# A helical minibinder against a Psychromonas rhodanese domain protein

The binder covers a largely polar surface of a rhodanese domain protein from Psychromonas. A loop bearing histidine and serine leads into a helix that displays arginines, an aspartate and a methionine, while a neighbouring loop adds a tyrosine and another aspartate.

Target sequence: MIIKNMLKLATLLLFSSFCNAQVSHIEPQQLIKQIQNEKLLVILDVRTENEYTQGHIQGAINIPYDQLRKEQDKIIAYKDQQVILYCHSGRRADMAARTLQALGFTKLIDLTGHMVLWEQLQYPLVN

Starting minibinder, 76 residues: MSARERRIAQLQRELAVAQTQLEALYDPELNAWFDRQWEQGKDNRPVMELEARYNARRRQLEAQIEQLQRELAALQ

Nothing here has been tested at the bench: the structures and all effects on binding are computed predictions.

In the starting design, which is the first baseline, binder helix 1 meets target D94, M95 and R98. Helix 2 lies against target Y65, H88, R91 and M95, and helix 3 against target S89, R91 and D94. Each candidate makes substitutions in the binder and is compared with the baseline, the best design up to that point.

## Y26R/R58Y

The sequence containing Y26R/R58Y is predicted to bind the target more loosely. In the baseline, binder Y26 rests against target D94, M95 and R98, and binder R58 forms a salt bridge with that same aspartate. The candidate cannot be placed reliably on the target, so its new contacts are unknown. Exchanging ring and charge plausibly spoils both interactions, although their shares cannot be separated. The starting design remains the baseline.

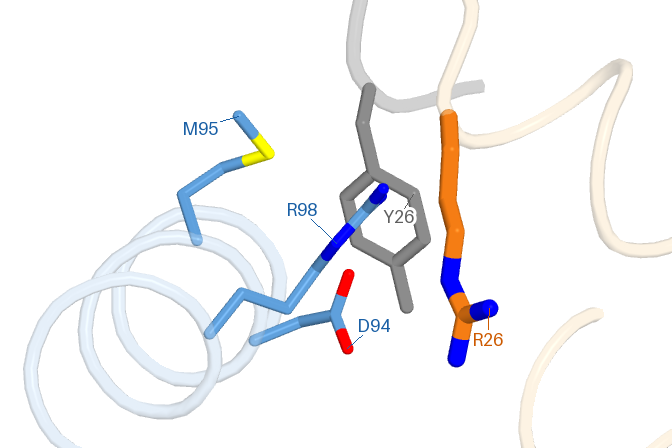
Y26R beside target D94, M95 and R98, with the old side chain in gray, the new one in orange and target residues in blue. Each close-up shows one of several predicted models, with close polar atoms joined by dashes; some don't hold up in repeat predictions, and the text doesn't count them.

## E62K

The E62K variant, set against the baseline, is modelled as a far stronger binder. Binder E62, on helix 3, has no lasting contact with the target, whereas K62 forms a salt bridge with target D94. Binder N55 also gains a hydrogen bond to target S89. The likely benefit is that a long, positive side chain now complements the aspartate from a position that previously shared its charge. E62K is carried forward.

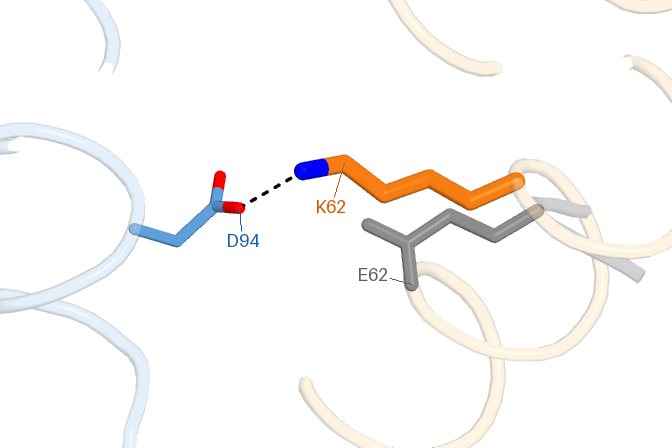
E62K with target D94.

## E23D/D35N

For E23D/D35N, the model expects binding to fall sharply. Binder E23 ordinarily pairs with target R98. Binder D35 forms a salt bridge with target R91 and a hydrogen bond with target Y65, though it sits near the like charge of target D66. No dependable complex emerges for the candidate. Shortening one acid and neutralising the other may cost more than any relief of repulsion repays, and neither substitution is kept.

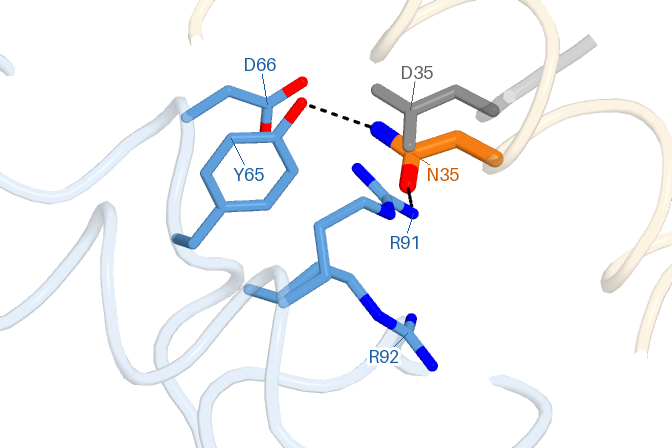
D35N among target Y65, D66, R91 and R92.

## E51R

With E51R, the sequence is predicted to bind much more loosely. Binder E51, on helix 3, hydrogen-bonds to target S89 and lies against target R91 in a salt bridge. The candidate's position is uncertain, but an arginine here would presumably turn attraction to that target residue into repulsion. The baseline keeps E51.

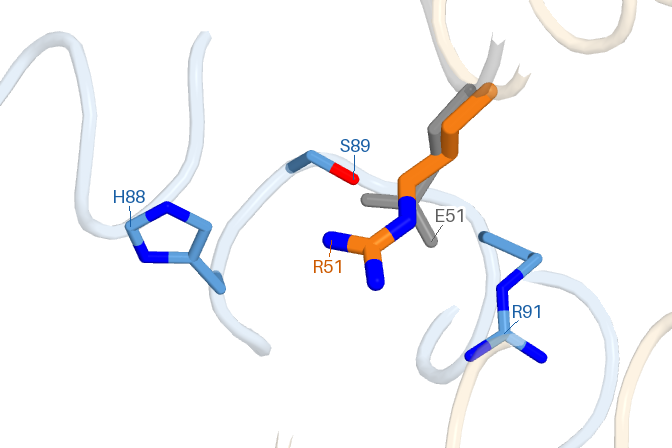
E51R laid onto the earlier design's pose, with target H88, S89 and R91.

## E23Y

Compared with the baseline, the E23Y variant is computed to be a far weaker binder. Tyrosine cannot reproduce the salt bridge between binder E23 and target R98, and the candidate finds no convincing fit. Because the substitution stands alone, it shows that this helix 1 position is sensitive, probably to the loss of charge and perhaps also to bulk. It is discarded.

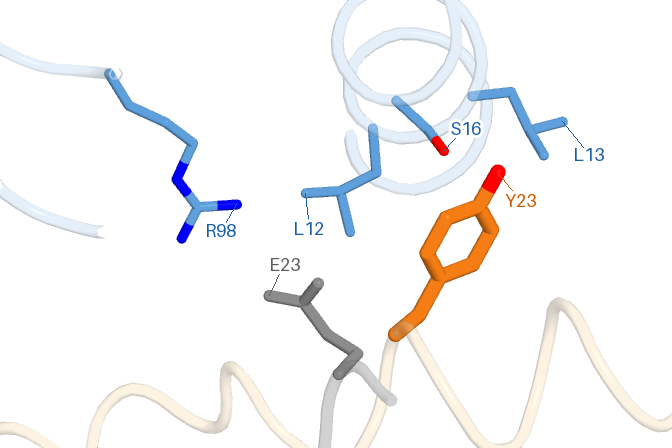
E23Y with target L12, L13, S16 and R98.

## Y54K

For Y54K, binding is expected to drop steeply. The ring of binder Y54, on helix 3, lies against target R91, and with lysine in its place the binding arrangement is unresolved. An aromatic face is a good partner for arginine, whereas a flexible, positive chain probably offers poorer packing and an unwelcome charge. The baseline is unchanged.

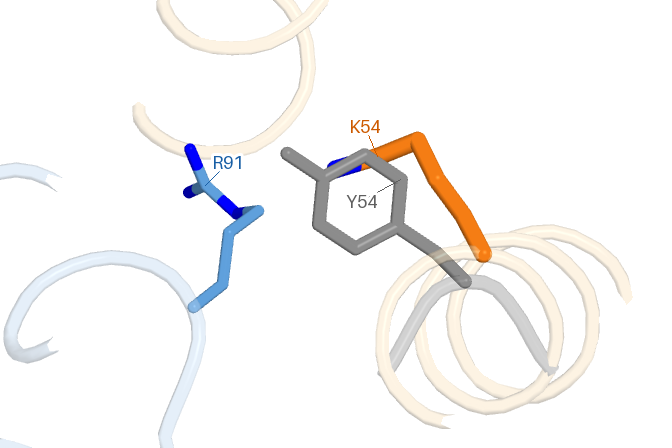
Y54K superimposed on the earlier design's pose, beside target R91.

## N31H/Y54H

The sequence containing N31H/Y54H is predicted to bind more tightly. Binder N31, on helix 2, hydrogen-bonds to target R91 and touches target M95. H31 gives up a backbone hydrogen bond, but still bonds to the arginine and touches the methionine, and now also packs against the arginine. Binder H54 preserves the tyrosine's contact with target R91.

Histidine combines a flat ring with hydrogen-bonding capacity, which may explain both the added packing at position 31 and its acceptance at position 54, where lysine fares badly. Neither substitution can be credited alone, and both enter the baseline.

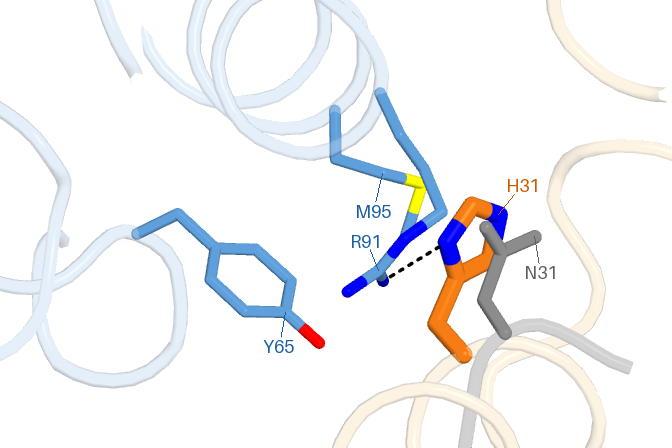
N31H with target Y65, R91 and M95.

## R45A/P46E

The R45A/P46E variant is modelled as roughly equivalent to the baseline. Both positions lie early in binder helix 3, and neither engages the target consistently before or after substitution. The shift toward negative charge seems too remote from the interface to matter, and the pair is not adopted.

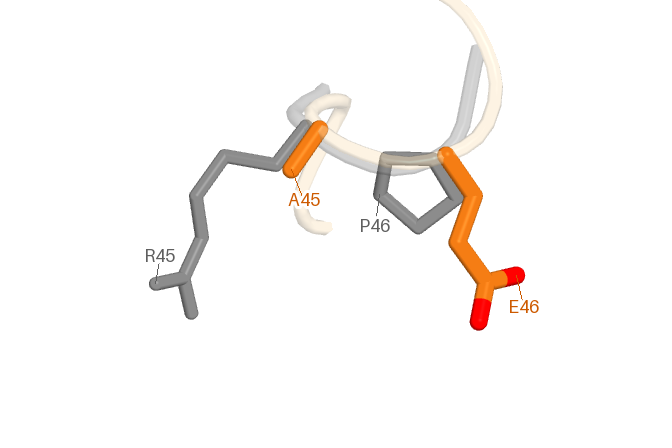
R45A and P46E, with no target residue near enough to be drawn.

## E23G/R58Y/E66D/Q69M

For E23G/R58Y/E66D/Q69M, the model expects a large fall in binding and offers no trustworthy placement. The candidate removes the charges that pair binder E23 with target R98 and binder R58 with target D94, and glycine may also loosen helix 1. Binder E66 and Q69 only graze target Q22 and F18, respectively, so the lost salt bridges are the likelier cause. None of these substitutions is kept.

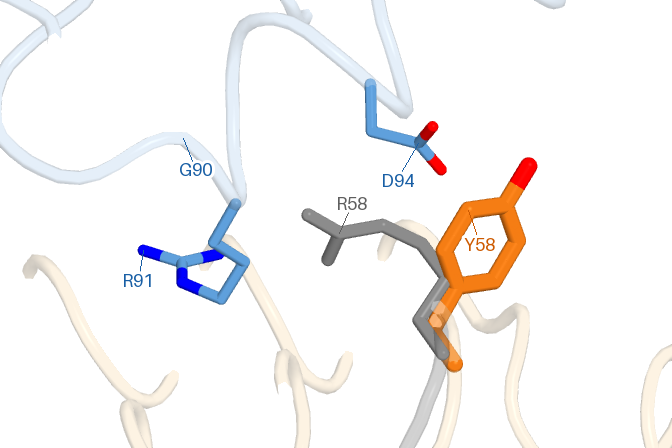
R58Y laid onto the earlier design's pose, with target G90, R91 and D94.

## E23D/F34Q

The sequence carrying E23D/F34Q is predicted to bind far more loosely, with no well-defined complex. Aspartate retains the charge of binder E23 but may not reach target R98 as well. Glutamine removes the ring that binder F34, on helix 2, sets against target R91. Either change could account for the loss, and the baseline stands.

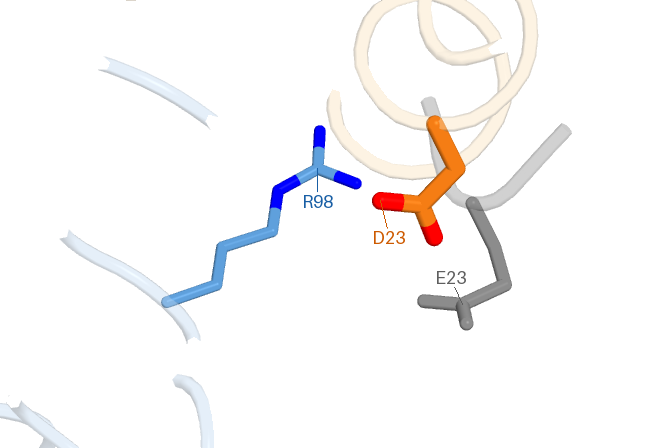
E23D with target R98.

## R58Y/E66M

Set against the baseline, R58Y/E66M is computed to be a much weaker binder. Binder R58 both packs against target D94 and complements its charge, while binder E66 merely brushes target Q22. The new contacts cannot be assigned. Loss of the salt bridge would fit every candidate containing R58Y, although none isolates that substitution. Both original residues stay.

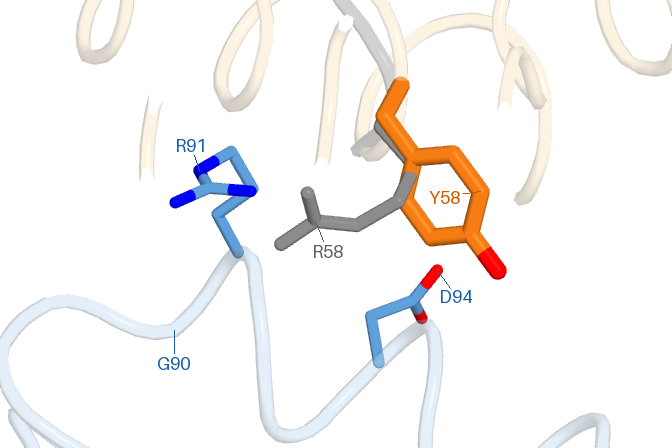
R58Y superimposed on the earlier design's pose, near target G90, R91 and D94.

## P46E

For P46E alone, the model expects binding to hold about level. Neither proline nor glutamate at this binder position makes a persistent target contact. Elsewhere, binder E66 settles against target Q22 without evident benefit. The baseline remains as it is.

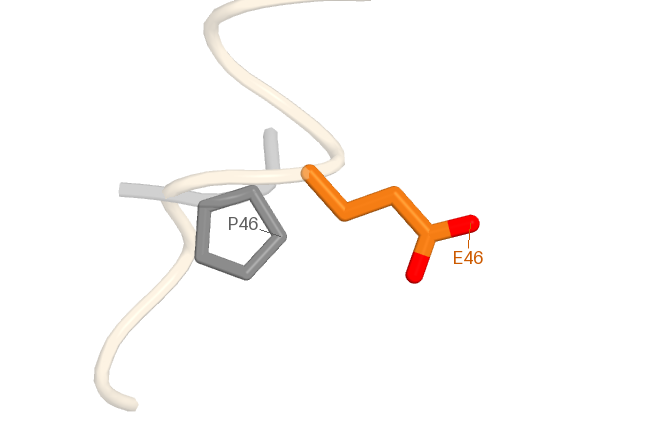
P46E, with no target residue close enough to show.

## L15I/E23A/H31Q/N55E

The sequence containing L15I/E23A/H31Q/N55E is predicted to bind much more loosely, and its orientation on the target is uncertain. Binder L15 has no regular target partner, but the other positions do. E23A removes the charge facing target R98, and H31Q removes the ring lying against target R91 and M95.

Binder N55 hydrogen-bonds to the backbone at target S89 and R91, as well as to the serine side chain. Its amide can both donate and accept hydrogen bonds, whereas the longer, charged glutamate only accepts. Several losses may therefore combine, and the candidate is set aside.

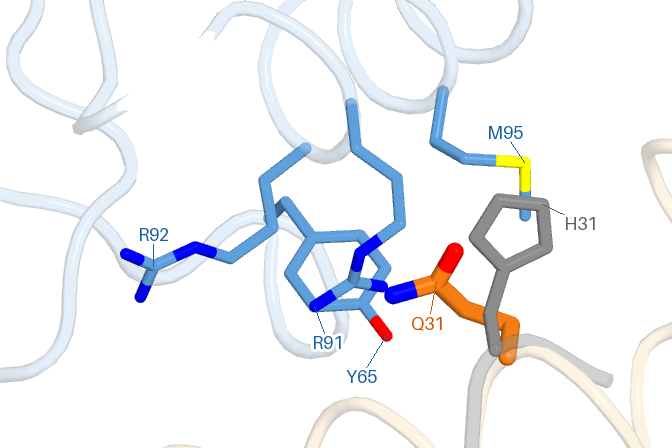
H31Q laid onto the earlier design's pose, with target Y65, R91, R92 and M95.

## F34Y/D35Y/E51V/E66A

The F34Y/D35Y/E51V/E66A variant is modelled as a far weaker binder than the baseline, with no reliable fit. Binder D35 and E51 both form salt bridges with target R91, and both become uncharged, while binder F34, which lies against the same arginine, acquires a hydroxyl. Binder E66 makes only a glancing contact with target Q22. Stripping the arginine of its acidic partners is the most plausible explanation, and nothing is carried forward.

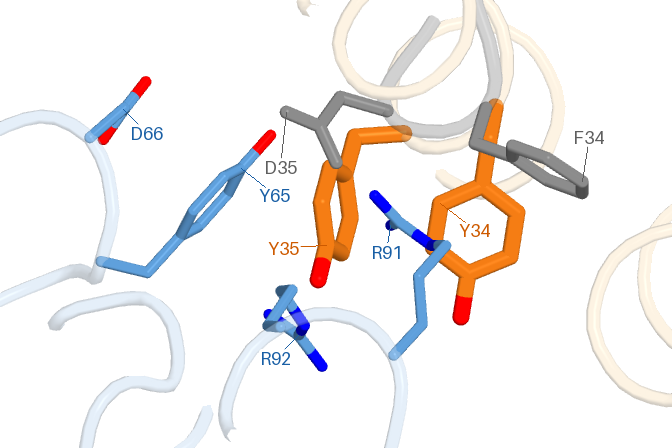
D35Y and F34Y superimposed on the earlier design's pose, with target Y65, D66, R91 and R92.

## E23Q/E51Y

For E23Q/E51Y, binding is expected to fall a long way. The baseline salt bridges from binder E23 to target R98 and from binder E51 to target R91 both lose their negative partner, and no clear arrangement replaces them. Glutamine and tyrosine can form hydrogen bonds, but that capacity apparently does not make up for the combined loss of charge. Both glutamates are retained.

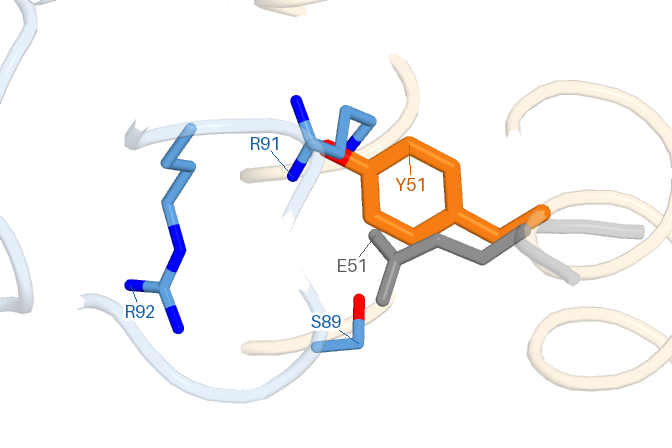
E51Y laid onto the earlier design's pose, with target S89, R91 and R92.

## Y26K/A32M

With Y26K/A32M, the sequence is predicted to bind far more loosely and cannot be positioned with confidence. In this baseline, binder Y26 hydrogen-bonds to target D94 while lying across target D94, M95 and R98. Lysine, like the arginine tried earlier, removes the ring and would bring positive charge near target R98. Binder A32 only skims target Y65, but a larger methionine could crowd it, so the cause may be shared. Neither substitution is kept.

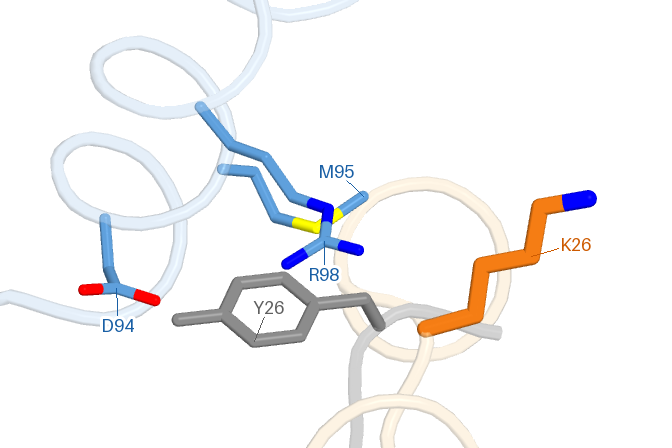
Y26K superimposed on the earlier design's pose, with target D94, M95 and R98.

## R45A/P46E/M48E/R59E

The R45A/P46E/M48E/R59E variant, set against the baseline, is predicted to be a stronger binder. None of the original residues, all on helix 3, holds a steady target contact, and A45 and E46 remain unengaged. Binder E48, however, rests against target H88 and hydrogen-bonds to it, while binder E59 brings a like charge close to target D94.

Since R45A/P46E makes little difference by itself, the new histidine contact is the most appealing explanation. M48E is not isolated, though, and the contacts reveal no benefit from R59E. All four substitutions are carried forward.

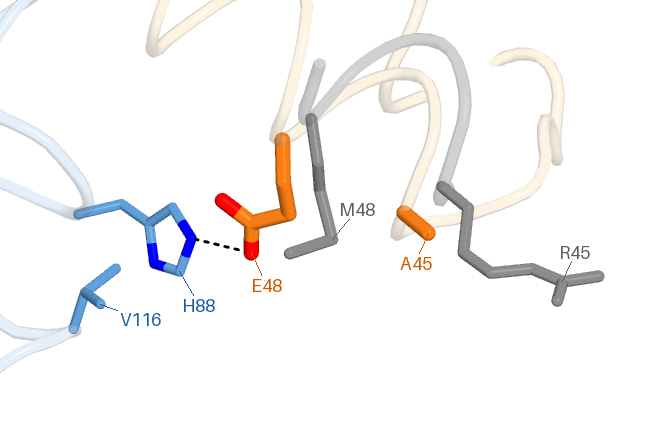
M48E and R45A, with target H88 and V116.

## What the target asks of a binder

The best design overall carries N31H/R45A/P46E/M48E/Y54H/R59E/E62K. It is predicted to bind far better than the starting design, and its interface is modelled with confidence.

Final sequence: MSARERRIAQLQRELAVAQTQLEALYDPELHAWFDRQWEQGKDNAEVEELEARHNARREQLKAQIEQLQRELAALQ

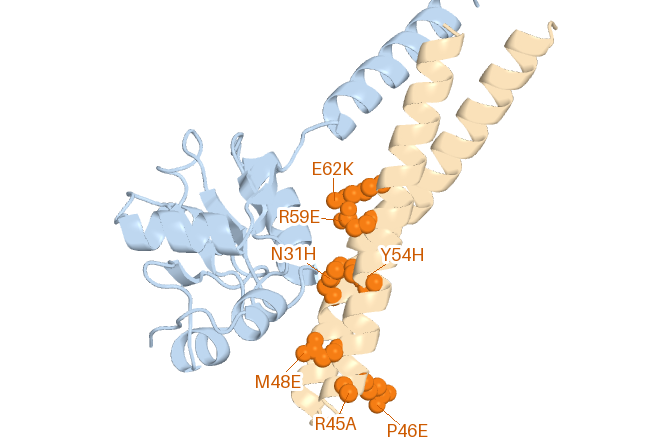
The whole final complex, with the target in pale blue, the binder in pale orange and side chains that differ from the start as orange spheres.

The predictions favor a binder that surrounds target R91 with acids and rings. Binder D35 and E51 supply the negative charge, and H31, F34 and H54 supply flat surfaces for packing. Along the adjoining target loop, the amide of binder N55 bonds to S89, while binder W38 and E48 meet target H88.

Farther along the target helix, the favored pattern is charge complementarity: a glutamate at binder position 23 for target R98, and positive side chains at 58 and 62 for target D94. Binder Y26 lays its ring across both target residues and the nearby methionine.

Single substitutions give the clearest evidence, at binder positions 23, 51, 54 and 62. The other preferences rest on contacts and combined changes, and positions 45 and 46 appear tolerant. The predictions argue against shortening or neutralising the acids that face the target's arginines, removing the positive partners of target D94, or replacing interface rings with flexible, positively charged side chains.